# A minibinder against organic hydroperoxide resistance protein

The target is the organic hydroperoxide resistance protein from Bacillaceae.

Target sequence: MMEPVYSVTVNAKGGREGNVYTEEGPLNLDVTTPAILGGKGQLRTNYLELFGASIAACYQNAVQQAAGIDDHADETFADVAAQVDVLKDPERGGHRLSILLHVKFYGGRFNELLDQRVIDEASGLCPLIKALEGECDFSIRKY

Starting binder: RERFGDYLYDIYQKPSKQGRLIYALDIFAVDGNLDVPDFSHYSRRRASAERTIRNYPEDNARWDQ

This is the structural model for those sequences.
């Protein structure tokens, strides 16, 4: 329980117009802070996009696991888009987040009740969703 | 269920996947499948669910276009 099954360290330097990287991995990105949040808003990746990307990737994989599709299958069962909204926070000042997952199922396994069961199971399979559920406004829309 | 425009909704409490009691909001289209929500929202506060209803369906256009 105390020992991790996997560890990665992501470094950040250079402030609001800086860089994120891993020492021995492939991650190395110049980043910006959106202008509304005090940065320059350059045409670079920002930390909201990195957050959304991690959520979308994690949940999309969790959906396929819950549906019983192998990681290396040739077909995609569902697409996931993670919409990260930055909202004003009138209670504590500053800003807060709201996450909306858009989930589109396809590939000939269409059944609304089965799709809903897959969504519910996937939320337990993605550790990022487990960490966010109950701490942040979190919504799911399926198509 | 409560009705608003072309939609129905339920707000209820349930445990999260980590066991914390949270508010769940399910929204259904009145002309759709009433056993399966089109949209679900999860939050710590009922007020967040109520705001979501007032703004619904404002943020769904990306995948319907």
């Amino acid at each position: 329980m105390m020992e991790p099954v996997y560890s990665v360290t992501v470094n950040a330097k250079g402030g609001r117009e800086g860089n994120v990287y891993t020492e021995e991995g492939p991650l190395n990105l110049d980043v910006t802070t959106p202008a509304i949040l005090g940065g320059k808003g350059q045409l670079r990746t920002n930390y909201l996009e990195l957050f959304g990307a991690s959520i979308a990737a994690c949940y999309q994989n969790a959906v396929q696991q819950a549906a019983g599709i192998d990681d290396h299958a040739d077909e995609t069962f569902a697409d996931v888009a993670a919409q990260v909204d930055v909202l004003k926070d009138p209670e504590r000042g500053g800003h807060r987040l709201s996450i909306l997952l858009h989930v589109k199922f396809y590939g000939g396994r269409f059944n609304e009740l089965l799709d809903q069961r897959v969504i519910d199971e996937a939320s337990g399979l993605c550790p990022l969703i487990k960490a966010l559920e109950g701490e942040c406004d979190f919504s799911i829309r399926k198509y | 269920r409560e009705r608003f425009g072309d939609y129905l909704y339920d707000i209820y409490q349930k445990p999260s996947k980590q066991g914390r009691l949270i508010y769940a909001l399910d929204i259904f289209a009145v002309d759709g499948n009433l056993d399966v929500p089109d949209f679900s929202h999860y939050s710590r506060r009922r007020a967040s669910a109520e705001r979501t209803i007032r703004n619904y369906p404002e943020d769904n256009a990306r995948w319907d276009q």

All structures and binding effects described here are computed predictions rather than measurements.

## Loops and strands near the target's Gln116 and Glu133

The first design changes the starting binder by one loop mutation, Pro37Asp. Put simply, it is predicted to make the binder stick less tightly. Pro37 rests against the target's Gln116, and its backbone hydrogen-bonds to the target's Lys142. With aspartate, no reliable complex emerges, perhaps because proline's rigid ring shapes the entry into the binder's fourth strand. The starting sequence remains the running best.

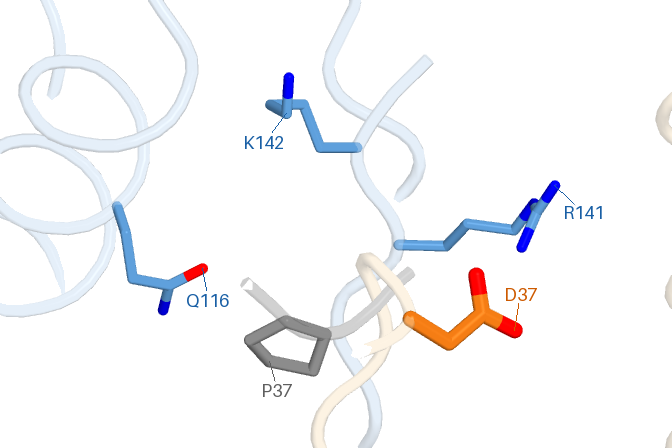
Pro37Asp near the target's Gln116, Arg141 and Lys142, with the old side chain gray, the new one orange and target residues blue. Only one of the repeated predictions is pictured each time, with dashes for its possible hydrogen bonds; only those that persist from model to model count as bonds in the text.

With Ile22Lys, in the third strand, the binder likely ranks alongside the running best. Lysine keeps isoleucine's contact with the target's Glu133 and adds a salt bridge to it, while the binder's Lys17 loses touch with the target's Ser123 and Gly124. The new ion pair may only repay such losses and the cost of shedding water. Ile22 stays.

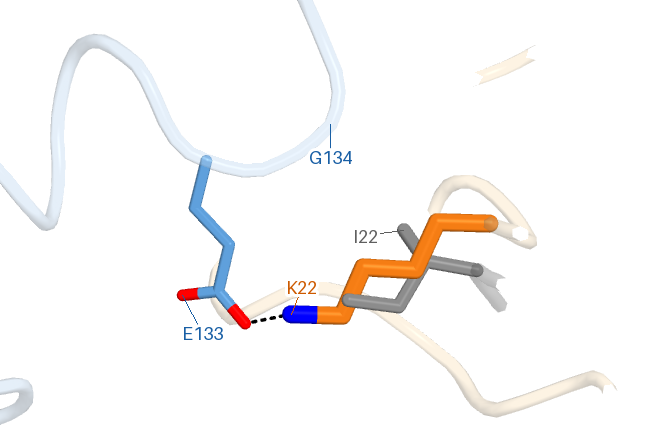
Ile22Lys beside the target's Glu133 and Gly134.

In the Lys17Glu and Ser48Glu variant, the binder's predicted hold on the target is unchanged. Loop residue 17 gives up its hydrogen bond to the backbone of the target's Asp120 and its contact with Ser123. In the helix, residue 48 trades a hydrogen bond to the target's Asp137 for a salt bridge with Arg96, but brings negative charge close to that aspartate. Gains and losses may cancel, and neither mutation is kept.

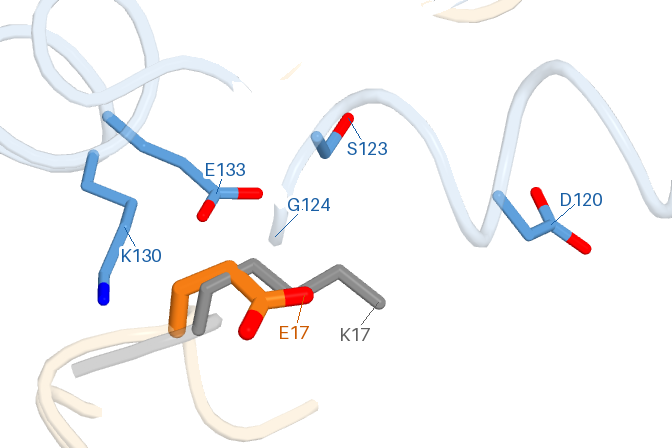
Lys17Glu among the target's Asp120, Ser123, Gly124, Lys130 and Glu133.

After Ile22Met, the binder is expected to gain affinity over the running best. Methionine lies against the target's Glu133, as isoleucine does, and the binder's Ser43 picks up a hydrogen bond to the target's Asp137. Since lysine brings no gain here, a side chain that is both flexible and uncharged may fit best. This design becomes the running best.

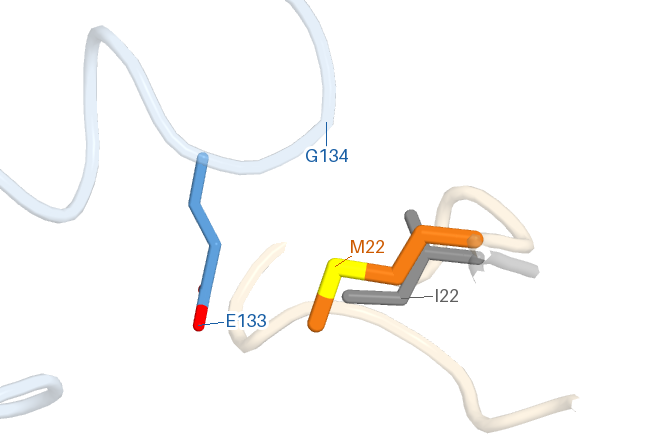
Ile22Met beside the target's Glu133 and Gly134.

## The binder's helix and the flanks of its sheet

The next design pairs Arg45Ser with Trp63Glu. Put simply, the pair is predicted to loosen binding. The binder's loop residue Arg45 forms a salt bridge with the target's Glu91, while Trp63, in the helix, spreads over a patch including the target's Ala81, His102 and Tyr143. Neither replacement keeps a lasting contact. Losing the broad indole ring is a plausible cause, but the two effects cannot be separated, and both mutations are dropped.

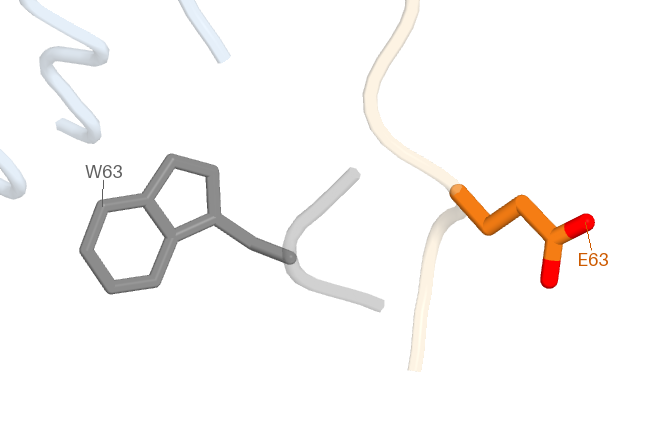
Trp63Glu, with the old binder laid onto the new pose and no target residue close enough to draw.

With Arg20Val and Arg62Trp, the binder likely ranks level with the running best. In the third strand, residue 20 exchanges a salt bridge with the target's Glu135 for contact with Gly134. Helix residue 62 moves from the target's Tyr143 to Ala81 and His102. Either the salt bridge is dispensable or the new contacts make up for it. Neither mutation is retained.

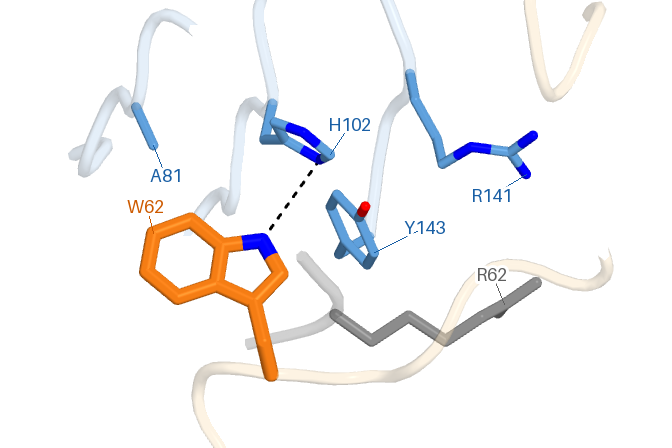
Arg62Trp near the target's Ala81, His102, Arg141 and Tyr143.

In the variant combining Gln18Glu, His41Phe and Asn60Gln, the modelled hold on the target is about the same. The binder's Glu18 forms a salt bridge with the target's Lys130, replacing a hydrogen bond to that residue's backbone. Phe41, in the fourth strand, still touches the target's Asp137 but cannot make histidine's hydrogen bond to Ser139. Helix residue 60 loses what were only glancing contacts. The exchanges appear to balance, and the running best stands.

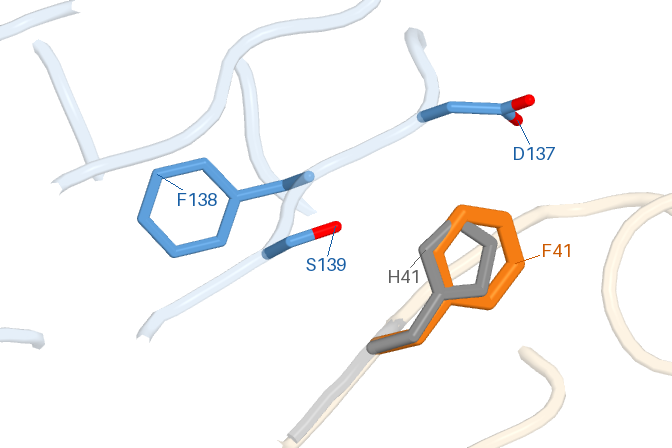
His41Phe opposite the target's Asp137, Phe138 and Ser139.

After Phe39Arg and Ser43Met, both in the fourth strand, the binder is expected to suffer a large loss in affinity. Phe39 lies across the target's Ser139 and Arg141, and Ser43 hydrogen-bonds to the target's Asp137. The variant has no dependable placement. Arg39 could be repelled by the target's Arg141, and Met43 lacks serine's hydroxyl, so either might be responsible. Both are discarded.

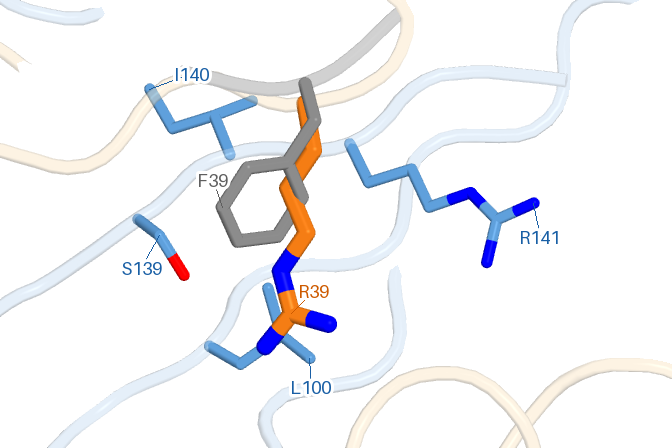
Phe39Arg near the target's Leu100, Ser139, Ile140 and Arg141.

Pro15Glu alters the second strand and, put simply, is predicted to leave the binder sticking just as before. Neither side chain makes a persistent contact with the target, which probably explains the tolerance, although the binder's nearby Lys17 regains its hydrogen bond to the backbone of the target's Asp120. The mutation is not adopted here.

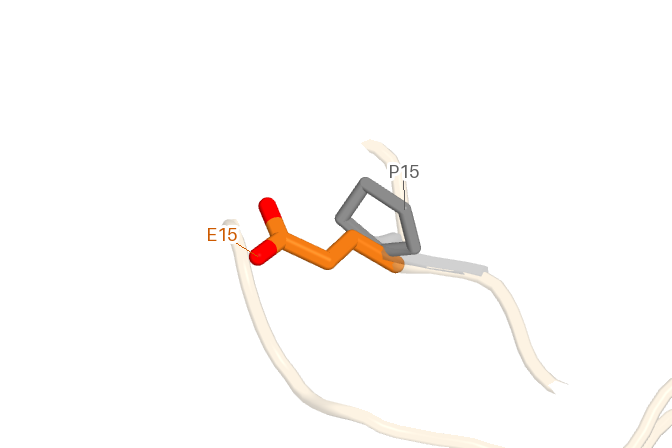
Pro15Glu, with no target residue close enough to draw.

## The paired strands and their surroundings

With Ser40Val, Tyr42His and Ser48Gln, the binder likely ranks below the running best. Binder residues 40 and 42 keep their backbone hydrogen bonds to the target's Ile140 and Phe138. However, His42 gives up tyrosine's packing against Phe138 and hydrogen-bonds to the target's Glu133, while Gln48 touches the target's Asp137 without serine's hydrogen bond. The binder shifts, and its Val36 leaves the target's Glu112 and Leu113. Strand pairing alone seems insufficient to fix its position. None of the mutations is kept.

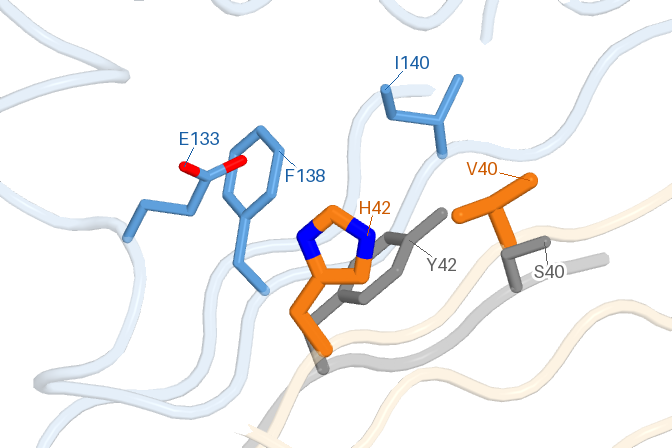
Tyr42His and Ser40Val with the target's Glu133, Phe138 and Ile140.

In the Ser43Trp variant, the predicted hold on the target is far weaker. Serine's hydrogen bond to the target's Asp137 gives way to a complex that cannot be modelled with confidence. This single mutation suggests that the end of the binder's fourth strand has room for a small polar group but not a bulky one, which would also fit the earlier Met43 design. Ser43 stays.

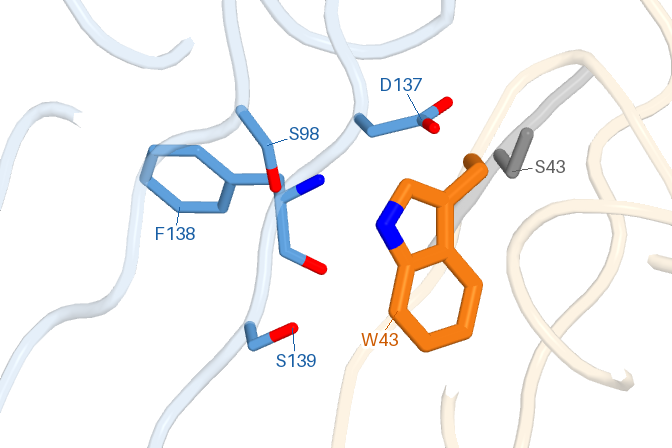
Ser43Trp, laid onto the earlier design's pose, near the target's Ser98, Asp137, Phe138 and Ser139.

After Arg20Tyr and Asn60Leu, the binder is expected to lose much of its affinity. The binder's Arg20 pairs with the target's Glu135, while Asn60 only grazes the area around the target's His102 and Arg141. No convincing complex remains. The Val20 design tolerates losing that salt bridge, so tyrosine's rigid bulk or the leucine may be the trouble. Both are set aside.

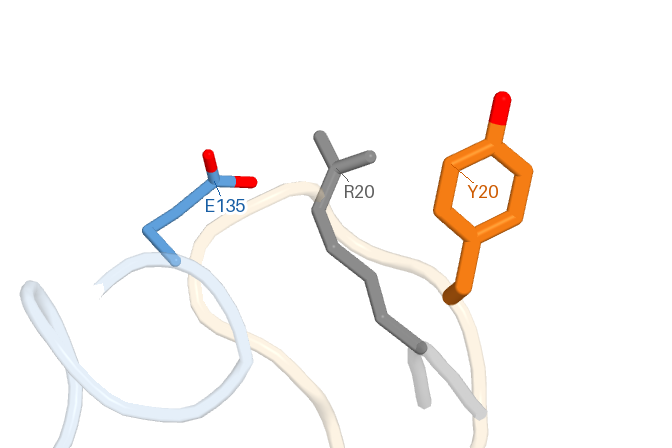
Arg20Tyr, laid onto the earlier design's pose, beside the target's Glu135.

Pro37Ser, Tyr42Leu and Tyr56Arg come next. Put simply, together they are predicted to make the binder stick far less tightly. The binder's Ser37 merely brushes the target's Gln116. Leu42 keeps the backbone pairing with the target's Phe138 but, like histidine before it, loses the side-chain packing and touches Glu133 instead. Arg56, in the helix, puts positive charge near the target's Arg141. Each could contribute, and none is carried forward.

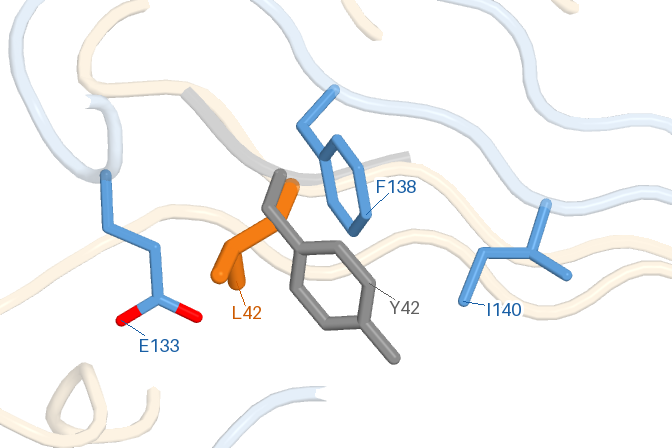
Tyr42Leu with the target's Glu133, Phe138 and Ile140.

## The loop by the target's Lys130 and the helix tip

With Pro15Glu, Lys17Tyr and Gln65Arg, the binder likely ranks above the running best. Tyr17 keeps lysine's contacts with the target's Ser123, Gly124 and Lys130 and its backbone hydrogen bond to Glu133. It also settles against Glu133 and hydrogen-bonds to the backbone of Gly124. Binder residues 15 and 65 make no lasting contact, and Pro15Glu alone changes little. Tyrosine's flat ring and hydroxyl are therefore a plausible explanation, though Arg65 cannot be excluded. All three enter the running best.

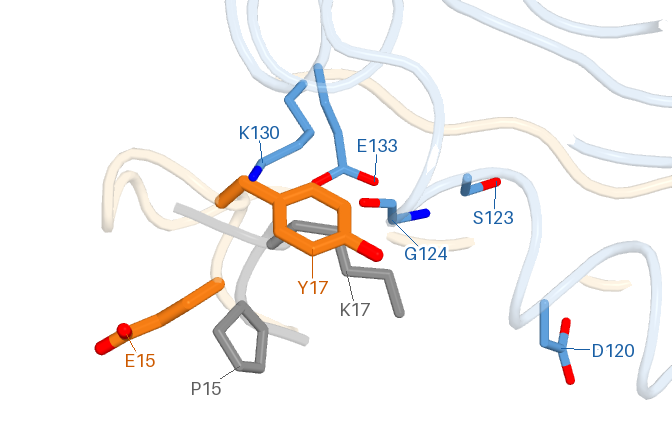
Lys17Tyr and Pro15Glu, shown with the target's Asp120, Ser123, Gly124, Lys130 and Glu133.

In the Gln18Asn variant, the modelled hold is probably weaker. The shorter amide still hydrogen-bonds to the backbone of the target's Lys130. Elsewhere the binder's Val36 loses contact with the target's Gln116, while other light contacts appear. These changes do not clearly explain the result, and Gln18 stays.

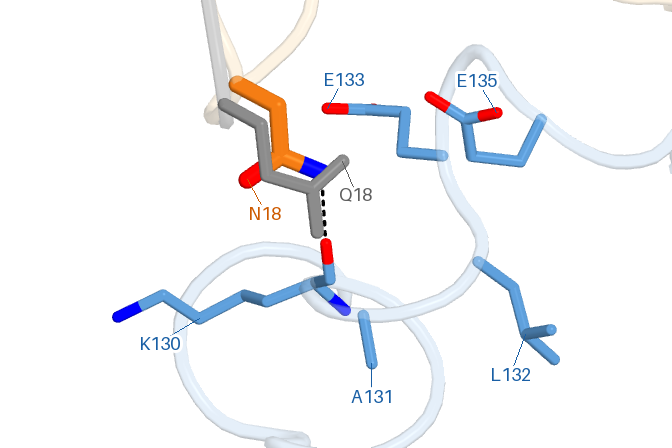
Gln18Asn beside the target's Lys130, Ala131, Leu132, Glu133 and Glu135.

After Ile27Val and Asp64Asn, the binder is expected to show a gain in affinity. Residue 27, in the third strand, has no stable contact with the target in either form. At the helix tip, residue 64 replaces a salt bridge to the target's Arg141 with a neutral hydrogen bond, and the binder's Pro37 recovers its backbone hydrogen bond to the target's Lys142. The contacts do not reveal which mutation helps. Both join the running best.

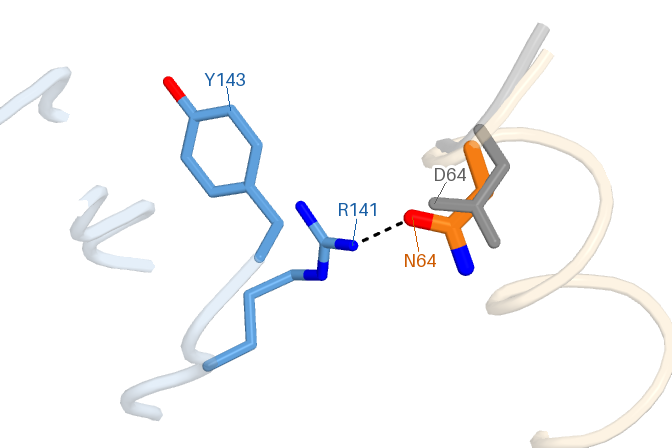
Asp64Asn near the target's Arg141 and Tyr143.

## Around the target's Arg141 and Glu135

The helix mutation Trp63Asp, put simply, is predicted to weaken binding greatly. In the running best, the indole covers the target's Leu100, His102 and Arg141. Aspartate holds on to none of them, and the binder's neighboring Asn64 loses its hydrogen bond to Arg141. As the earlier Glu63 design also suggests, this patch seems to need a broad ring rather than a carboxylate, despite the nearby positive charge. Trp63 stays.

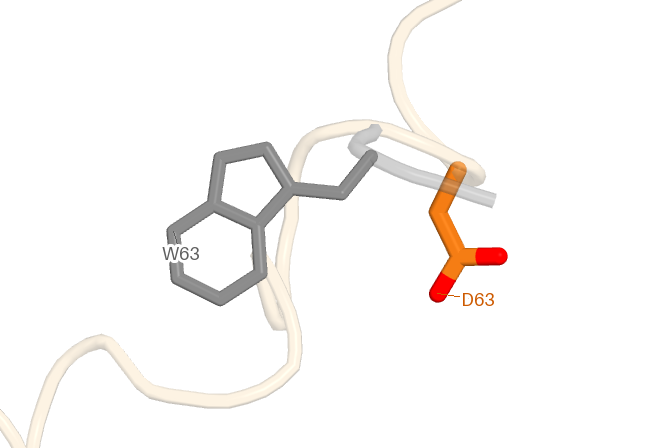
Trp63Asp, with the old binder laid onto the new pose and no target residue close enough to draw.

With Arg20Phe and Phe39Trp, the binder likely ranks far below the running best. Arg20 pairs with the target's Glu135, and Phe39 covers the target's Ser139 and Arg141, but the variant finds no trustworthy binding position. The result echoes the Tyr20 design, hinting that aromatic rings fit poorly there, though the larger Trp39 could equally crowd the paired strands. Neither is kept.

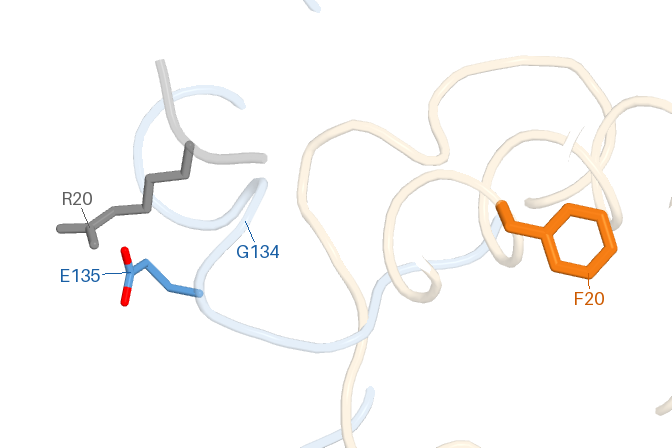
Arg20Phe, laid onto the earlier design's pose, near the target's Gly134 and Glu135.

In the Arg44Ser variant, the binder's predicted hold is essentially unchanged. This loop arginine leans on the target's Gly134, which serine only skims. The binder's adjacent Arg45 switches its salt bridge from the target's Asp137 to Asp89 and Glu91. The loop appears adaptable, with several acidic partners within reach. The mutation is not adopted.

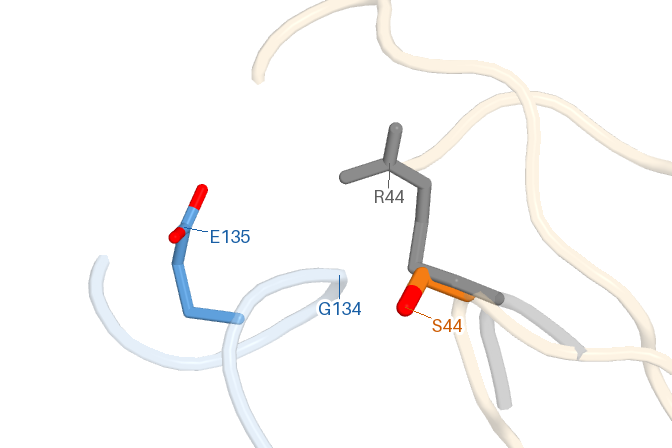
Arg44Ser near the target's Gly134 and Glu135.

## What the target wants from a binder

The best design overall carries Pro15Glu, Lys17Tyr, Ile22Met, Ile27Val, Asp64Asn and Gln65Arg. Its interface is modelled with confidence, and it is predicted to bind far better than the starting binder.

Final binder: RERFGDYLYDIYQKESYQGRLMYALDVFAVDGNLDVPDFSHYSRRRASAERTIRNYPEDNARWNR

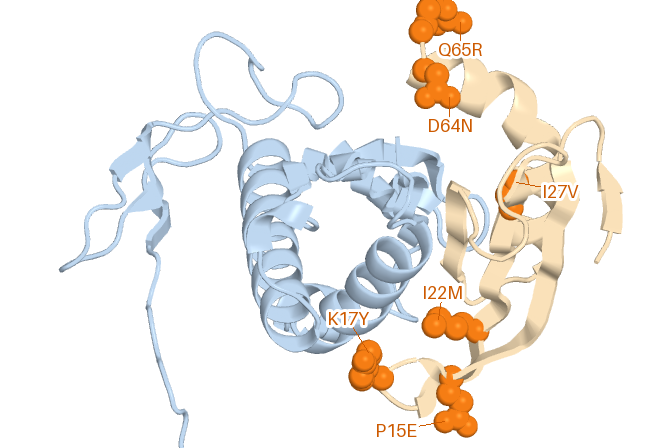
The final complex, with the target pale blue, the binder pale orange and the side chains that differ from the start as orange spheres.

The predictions favor a binder that pairs a strand with the target's, joining the backbones of binder residues 38, 40 and 42 to the target's Lys142, Ile140 and Phe138. Single mutations give the clearest support for the side chains around this pairing: proline at 37 against the target's Gln116, a small hydroxyl at 43 for Asp137, flexible methionine at 22 against Glu133, and a broad aromatic ring at 63 over Leu100, His102 and Arg141. Glutamine is probably preferable to asparagine at 18.

Combined mutations point, less certainly, to tyrosine at 17 against the target's Gly124 and Lys130, phenylalanine at 39 over Ser139 and Arg141, and tyrosine at 42 against Phe138. A neutral amide at 64 suits the target's Arg141 at least in the company of Val27. Binder positions 15 and 44 appear tolerant.

The predictions disfavor aspartate at 37, bulk at 43 and acidic residues at 63, and possibly aromatic rings at 20 or new positive charge near the target's Arg141. Added salt bridges bring no clear predicted benefit in these designs; close packing and well-placed hydrogen bonds appear to count for more.